Researcher: What surface of the target does this minibinder cover?

Modeller: A mostly helical face of a DUF4404 family protein from Spongiibacteraceae, where valines and a methionine lie among charged side chains. The structures and outcomes here are all computed, and none comes from a binding measurement.

Researcher: The target sequence is: MDPKQLHEQLQRLQTEVDTLSANDENRAKLHALIDDIDRELGTSPQFVLEDTSLQDRVDELVSSFEAEHPTTAGILKDIMVKLASIGV

The starting binder, 78 residues long, is: MPPDDVHFLRRIREVIEAAAASPSRARLLLKWVERAFESAGRRDLERRMARLRERYDARDPEIRREVVRVLDEALAAN

Predicted structure:
């Protein structure tokens, strides 16, 4: 897994988040999630997604975005699949 | 299965086959697979995946093979 590619996908996700309405409560949650993932990648990449709280946050946001923001949900899911394979 | 789901399912197949995810991570991925089957109207595959996710254990190669088999059926149908 190339960490540069993962950071690029996080930037794509950030760009999608910036297009969401400021009134969307999930926008702030997704911003916080991106920050947490980026921090964990910089310090302890093998432990990303071992936090079940993070897993629950990801699942909640995927469910919230899937119907009305499928591009955002798709990028988030793709990032999580890549992160799941790091935890070997 | 829709084209975007095909890529998603194929990636998850690789992760499950290689046993590259912990049980909790794998169950999360399979939950999303189950939802993809539901969206595609594949109730037969959705039911099979739900049962496998419920008893999933990454250290049990028979369960991993069953999951891969369901994913392969979904990929072959498209």
């Amino acid at each position: 897994m190339d960490p540069k590619q993962l950071h690029e996908q996080l930037q794509r996700l950030q760009t999608e988040v910036d297009t969401l309405s400021a009134n969307d409560e999930n926008r702030a949650k997704l911003h916080a999630l991106i920050d947490d993932i980026d921090r964990e990648l910089g310090t302890s990449p093998q432990f990303v997604l071992e936090d079940t709280s993070l897993q629950d946050r990801v699942d909640e946001l995927v469910s919230s975005f899937e119907a009305e923001h499928p591009t955002t949900a798709g990028i988030l899911k793709d990032i999580m699949v890549k992160l799941a394979s790091i935890g070997v | 299965m829709p084209p975007d789901d095909v890529h998603f399912l194929r990636r998850i197949r690789e992760v499950i086959e290689a046993a590259a995810a912990s049980p909790s991570r794998a169950r999360l991925l399979l939950k999303w697979v189950e939802r993809a089957f539901e969206s595609a109207g594949r109730r037969d595959l959705e039911r099979r995946m739900a049962r496998l996710r419920e008893r999933y254990d990454a250290r049990d190669p028979e369960i991993r093979r069953e999951v891969v088999r369901v994913l392969d059926e979904a990929l072959a149908a498209n």

The first trial combines R25Y, W32V and R35Y in binder helix 2. R25 hydrogen-bonds to the target's V48 and L49 backbone, W32 rests on its V58, V62, K77 and M80, and R35 pairs with its D59. Is this variant predicted to bind better?

Modeller: No, predicted worse than its parent, meaning the best design so far. No reliable pose emerges. Valine probably covers less of the hydrophobic patch than tryptophan, but no swap is isolated.

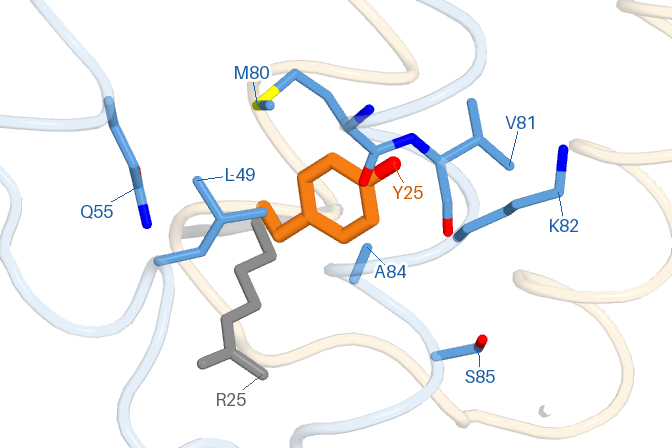
R25Y overlaid on the parent's pose near target L49 and A84, with the old side chain gray, the new orange and target residues blue. Here and below, any dashes link polar atoms that lie close in one sampled model; the description keeps to bonds found in a majority of the models.

Researcher: Binder F8 lies against target K77, and S24 hydrogen-bonds to target Q55. Would F8W with S24A improve our hit?

Modeller: No, a predicted setback, with the binder's placement uncertain. Either the bulkier ring or the missing hydroxyl could be responsible.

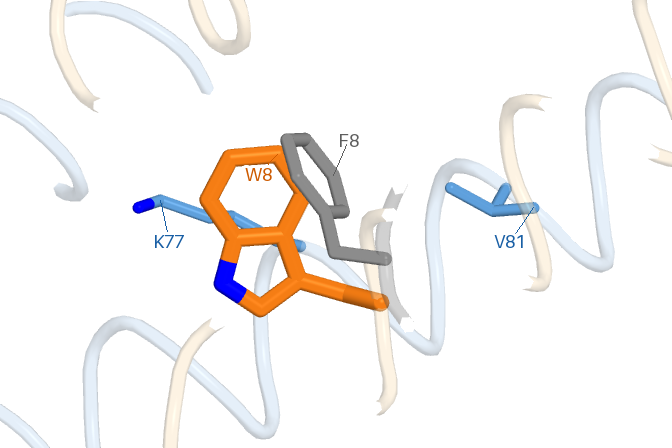
F8W beside target K77 and V81.

Researcher: Binder K31 forms a salt bridge with target D59. Tell me if K31A compromises binding.

Modeller: Yes, predicted binding is compromised. The pose is unresolved, but alanine cannot pair with a carboxylate, which likely explains the loss.

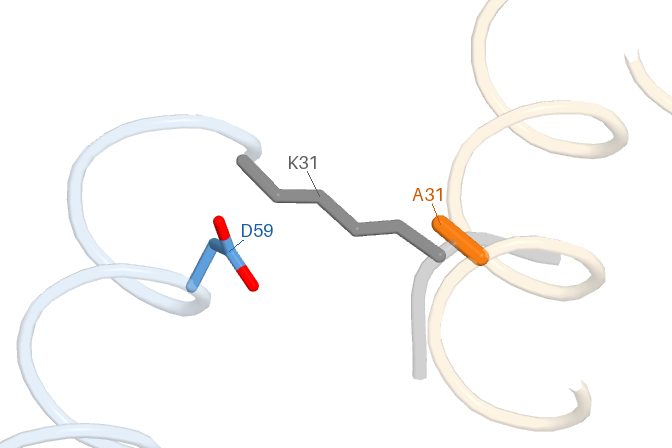
K31A beside target D59.

Researcher: Binder W32 covers the hydrophobic patch and hydrogen-bonds to target D59. Is W32R predicted to be the better binder?

Modeller: No, predicted far worse, with no dependable pose. A flexible, charged arginine is probably a poor substitute for a broad ring over valine and methionine.

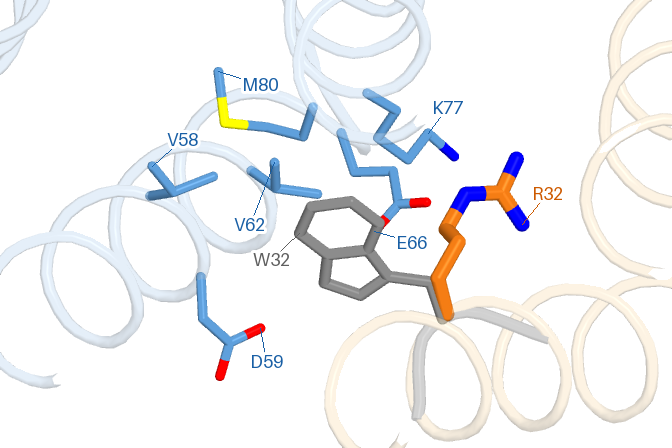
W32R overlaid on the parent's pose, near target V58, D59, V62 and M80.

Researcher: R11, in binder helix 1, leans on target V81. Would R11F improve on the parent?

Modeller: No, a large predicted setback. Without a trustworthy pose, I can only infer that this position prefers a polar tip, despite its nonpolar neighbour.

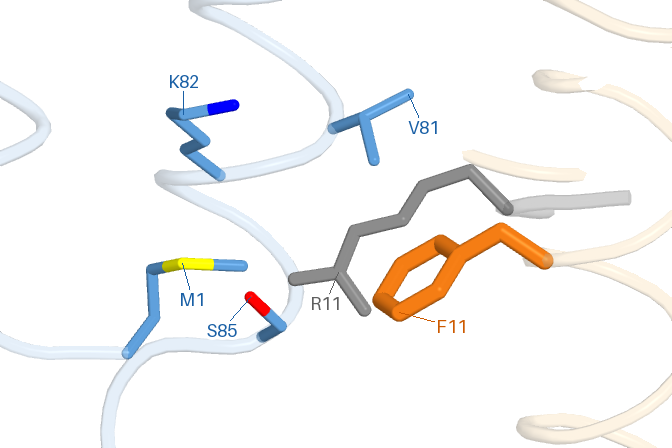
R11F near target V81, K82 and S85.

Researcher: R11V changes that same contact, while A20I alters a binder loop residue that grazes target A84 and S85. Tell me if the pair compromises binding.

Modeller: Yes, severely in the prediction, and the placement is unclear. This fits a polar preference at binder position 11, though A20I may contribute.

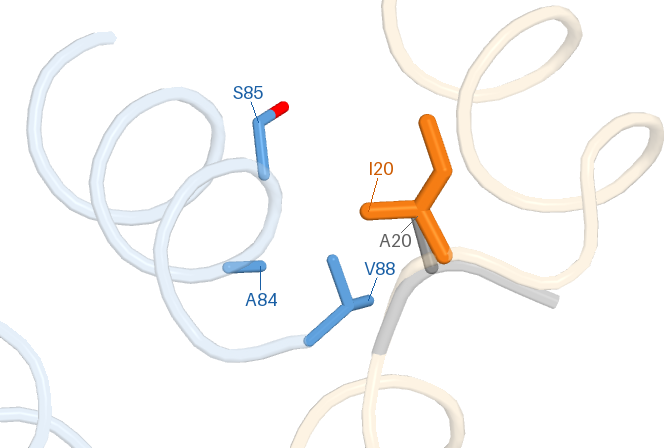
A20I near target A84, S85 and V88.

Researcher: R11Q and R25A replace the arginine on target V81 and the one holding the target's V48 and L49 backbone. Is this variant predicted to bind better?

Modeller: Yes, predicted better, and it becomes the parent. Q11 keeps the V81 contact and hydrogen-bonds to target D78. A25 still touches L49, and binder A20 settles against target V88. Glutamine's amide may suit this partly polar spot, but either swap could supply the gain.

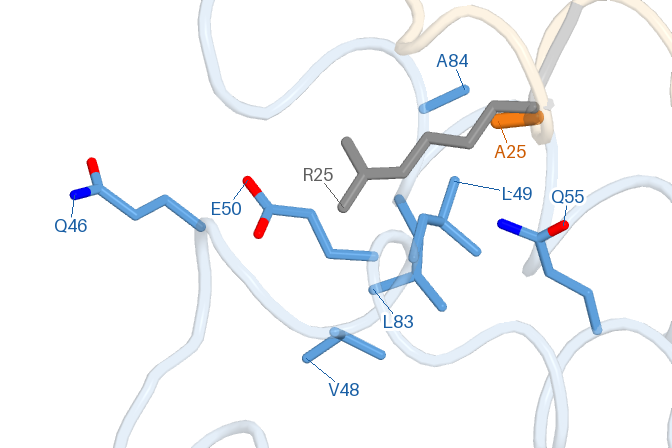
R25A near target V48, L49 and A84.

Researcher: Now A20 touches target V88, L28 lies on target Q55 and D59, and W32 covers the patch. Would A20I, L28R and W32Y together improve our hit?

Modeller: No, a lateral change in the prediction, so the parent stays. I20 meets target S85, R28 pairs with target D56, and Y32 retains much of tryptophan's packing and its D59 hydrogen bond. Binder Q11 loses its packing and R35 its polar contacts, so gains and losses may cancel.

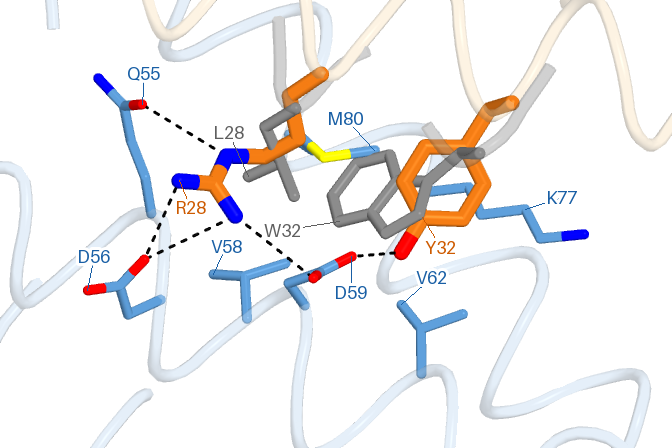
W32Y and L28R near target D56, D59, V62 and M80.

Researcher: Binder R35 pairs with target D59 and hydrogen-bonds to target S63. Tell me if R35K compromises binding.

Modeller: No, predicted binding is intact, though the swap isn't kept. K35 finds no lasting partner, suggesting that arginine's contacts here add little.

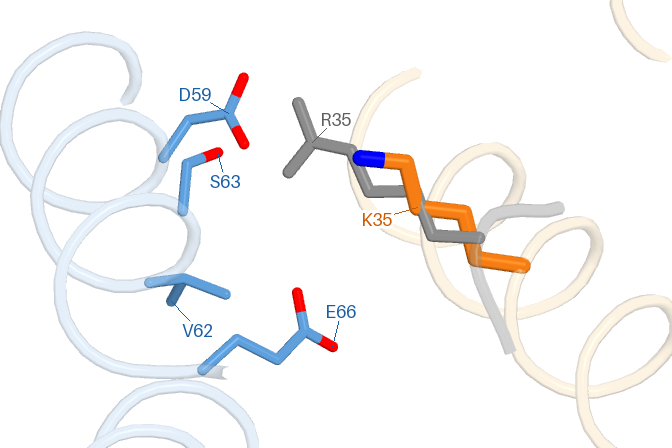
R35K near target D59, S63 and E66.

Researcher: S39, in binder helix 2, has no consistent contact with the target. Is S39R predicted to be the better binder?

Modeller: Yes, predicted better, and it is carried forward. The longer side chain reaches target E66 in a salt bridge, which apparently outweighs repulsion from target K77 nearby.

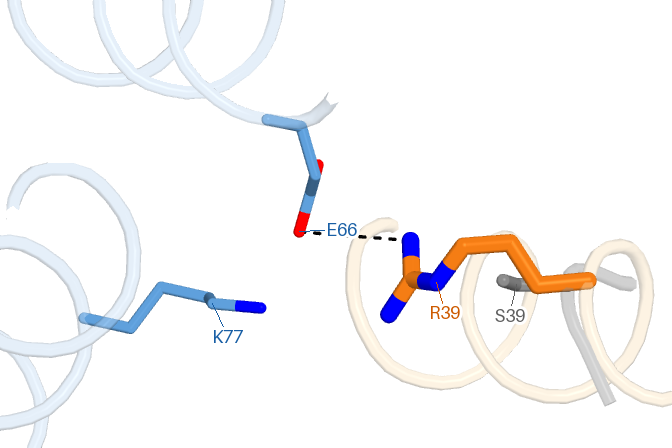
S39R near target E66 and K77.

Researcher: Binder F8 touches target K77 and V81, A20 touches target V88, and A25 target L49. Would F8L, A20V and A25G improve on the parent?

Modeller: No, a predicted sideways step, and the parent stands. L8 holds only K77, V20 adds target S85, and G25 just brushes target Q55. Extra loop packing may offset what the smaller side chains give up.

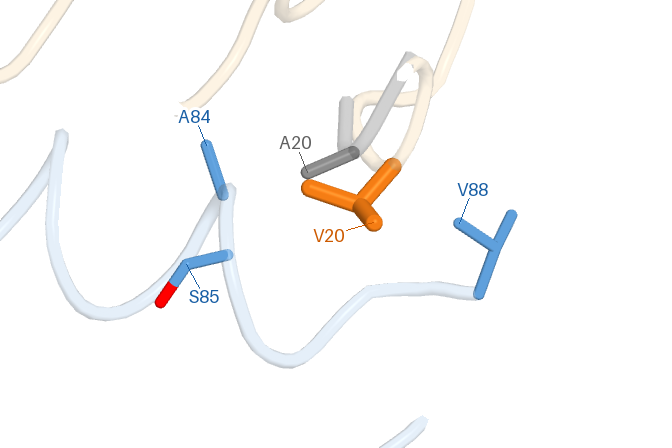
A20V near target A84, S85 and V88.

Researcher: F8A removes the ring on target K77 and V81, and R39E reverses the charge facing target E66. Tell me if they compromise binding.

Modeller: Yes, predicted binding is badly compromised. A8 loses touch with the target, and E39 puts an acid beside E66. Both plausibly hurt, even though binder I12 picks up V81 and binder R35 pairs with E66.

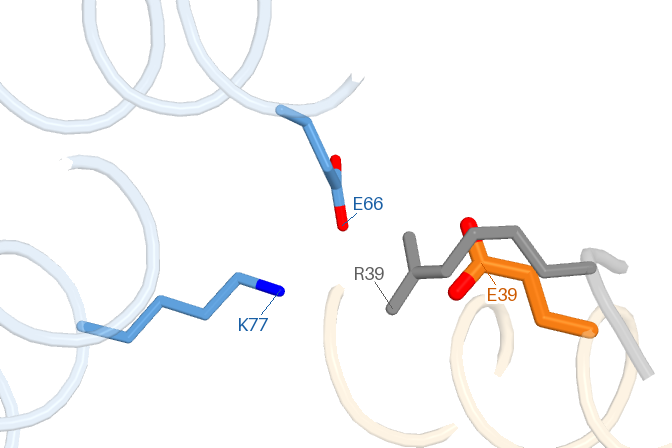
R39E near target E66 and K77.

Researcher: Take A25T, W32R and R35H. A25 touches target L49, W32 covers the patch, and R35 holds target D59 and S63. Is this variant predicted to bind better?

Modeller: Yes, predicted better, and all three enter the parent. T25 nestles against target Q55, A84 and V88, hydrogen-bonding to V88's backbone. R32 forms salt bridges with target D59 and E66, while H35 has no stable partner and binder K31 loses its bridge. Since W32R alone fares badly in the starting design, threonine may drive the gain, but this trial doesn't isolate it.

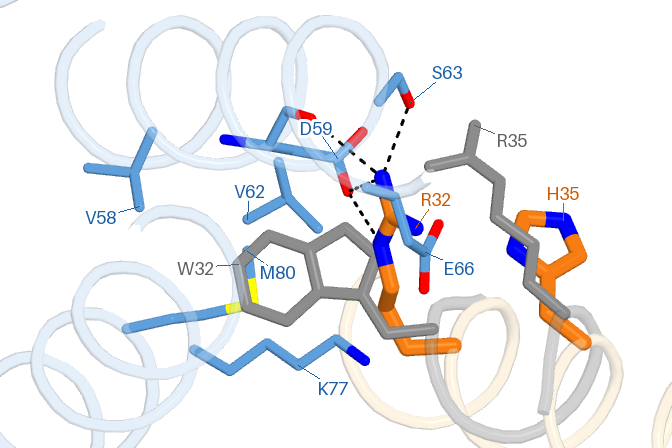
W32R and R35H near target D59, V62, S63 and E66.

Researcher: With T25 holding target V88 and R32 bridging those acids, would T25A plus R32Y improve our hit?

Modeller: No, a predicted setback. A25 only skims the surface. Y32 hydrogen-bonds to target D59 and touches target V62 and K77, but forms no salt bridges. Losing threonine's fit is a plausible cause, though both swaps may matter.

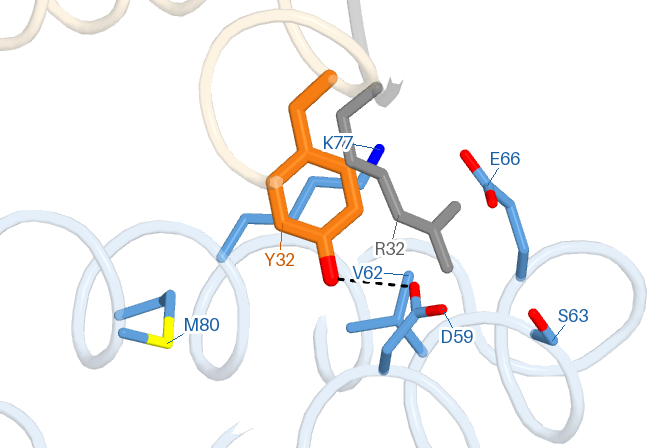
R32Y near target D59, V62, E66 and K77.

Researcher: L29, in binder helix 2, sits against target M80. Tell me if L29F compromises binding.

Modeller: Yes, modelled binding drops sharply. F29 touches more, reaching target M80, V81 and A84, but binder V15 and A20 leave target S85, and binder S22 loses its hydrogen bond to target V88. The larger ring probably props the neighbouring surfaces apart.

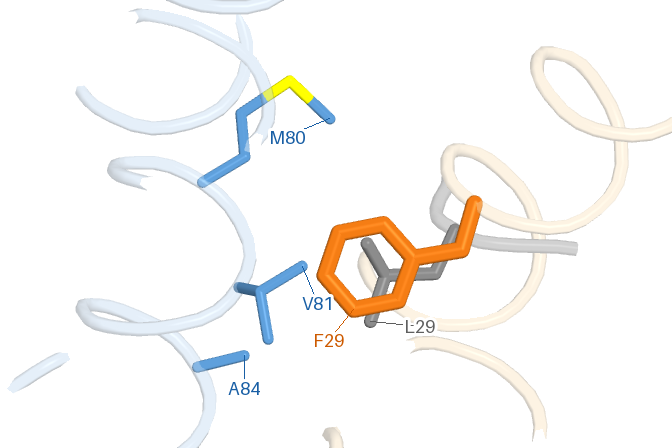
L29F near target M80, V81 and A84.

Researcher: R32W exchanges the arginine paired with target D59 and E66 for the starting tryptophan. Is it predicted to be the better binder?

Modeller: Yes, predicted better, making it the parent. W32 covers target V58, V62, K77 and M80 and hydrogen-bonds to D59, while binder K31 regains its salt bridge. Tryptophan outranks arginine in both backgrounds, suggesting that burying this patch is worth more than pairing with the acids around it.

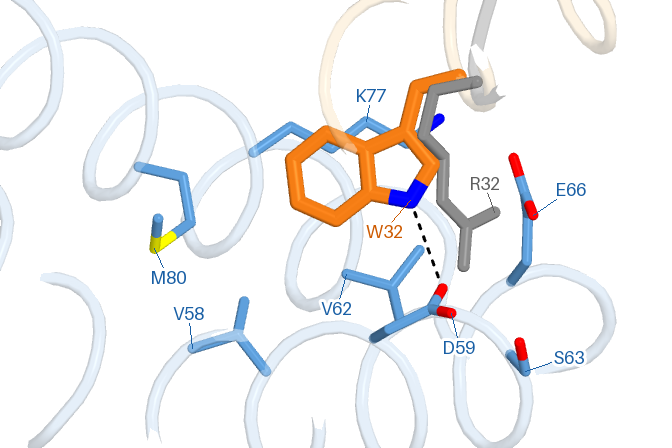
R32W near target V58, D59, V62, K77 and M80.

Researcher: Binder S22, in the loop, and T25 both hydrogen-bond to the target's V88 backbone, and W32 covers the patch. Would S22W, T25F and W32D improve our hit?

Modeller: No, a predicted setback, and the binder shifts. W22 lies on target L49, Q55, V58 and D59, and F25 on target K77, M80 and V81. D32 pairs with K77 but sits near the target's acidic E66. Binder F8 loses its packing and Q11 its hydrogen bond, so the new rings seem not to repay the disruption.

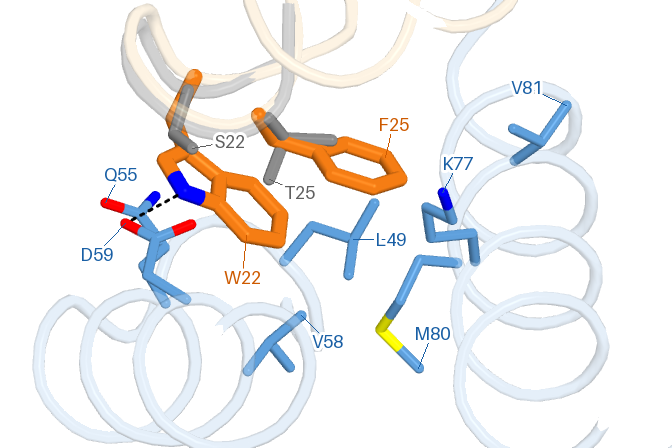
T25F and S22W near target L49, Q55, M80 and V81, with the parent overlaid on the new pose.

Researcher: Which design ranks highest overall?

Modeller: The one carrying R11Q, R25T, R35H and S39R. It is predicted to bind far better than the start, with a confidently modelled interface: MPPDDVHFLRQIREVIEAAAASPSTARLLLKWVEHAFERAGRRDLERRMARLRERYDARDPEIRREVVRVLDEALAAN

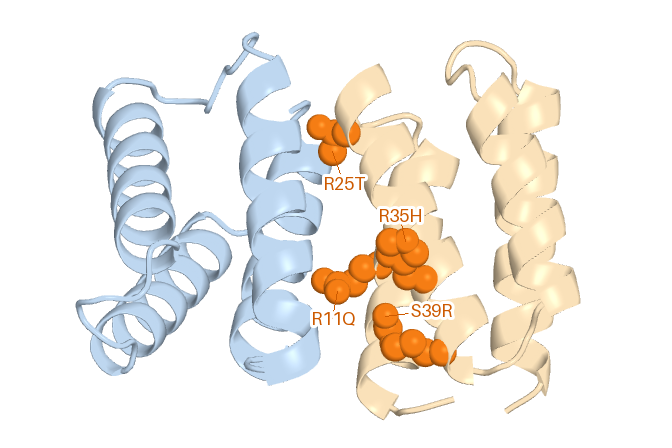
The final complex, with the target pale blue, the binder pale orange and side chains that differ from the start as orange spheres.

Researcher: What does this target want from a binder?

Modeller: The predictions favor a hydrophobic centre, with tryptophan at binder position 32 over target V58, V62 and M80, leucine at 29 against M80, and a sizeable nonpolar residue at 8 against target K77. Around it, they favor lysine at 31 for target D59 and arginine at 39 for target E66, while position 35 seems tolerant. Glutamine at 11 for target D78 and threonine at 25 for the target's V88 backbone also appear favored, though that evidence comes from combined swaps.

They disfavor phenylalanine at binder position 29, nonpolar residues at 11, charge in place of the tryptophan and, less certainly, an acid at 39 facing target E66.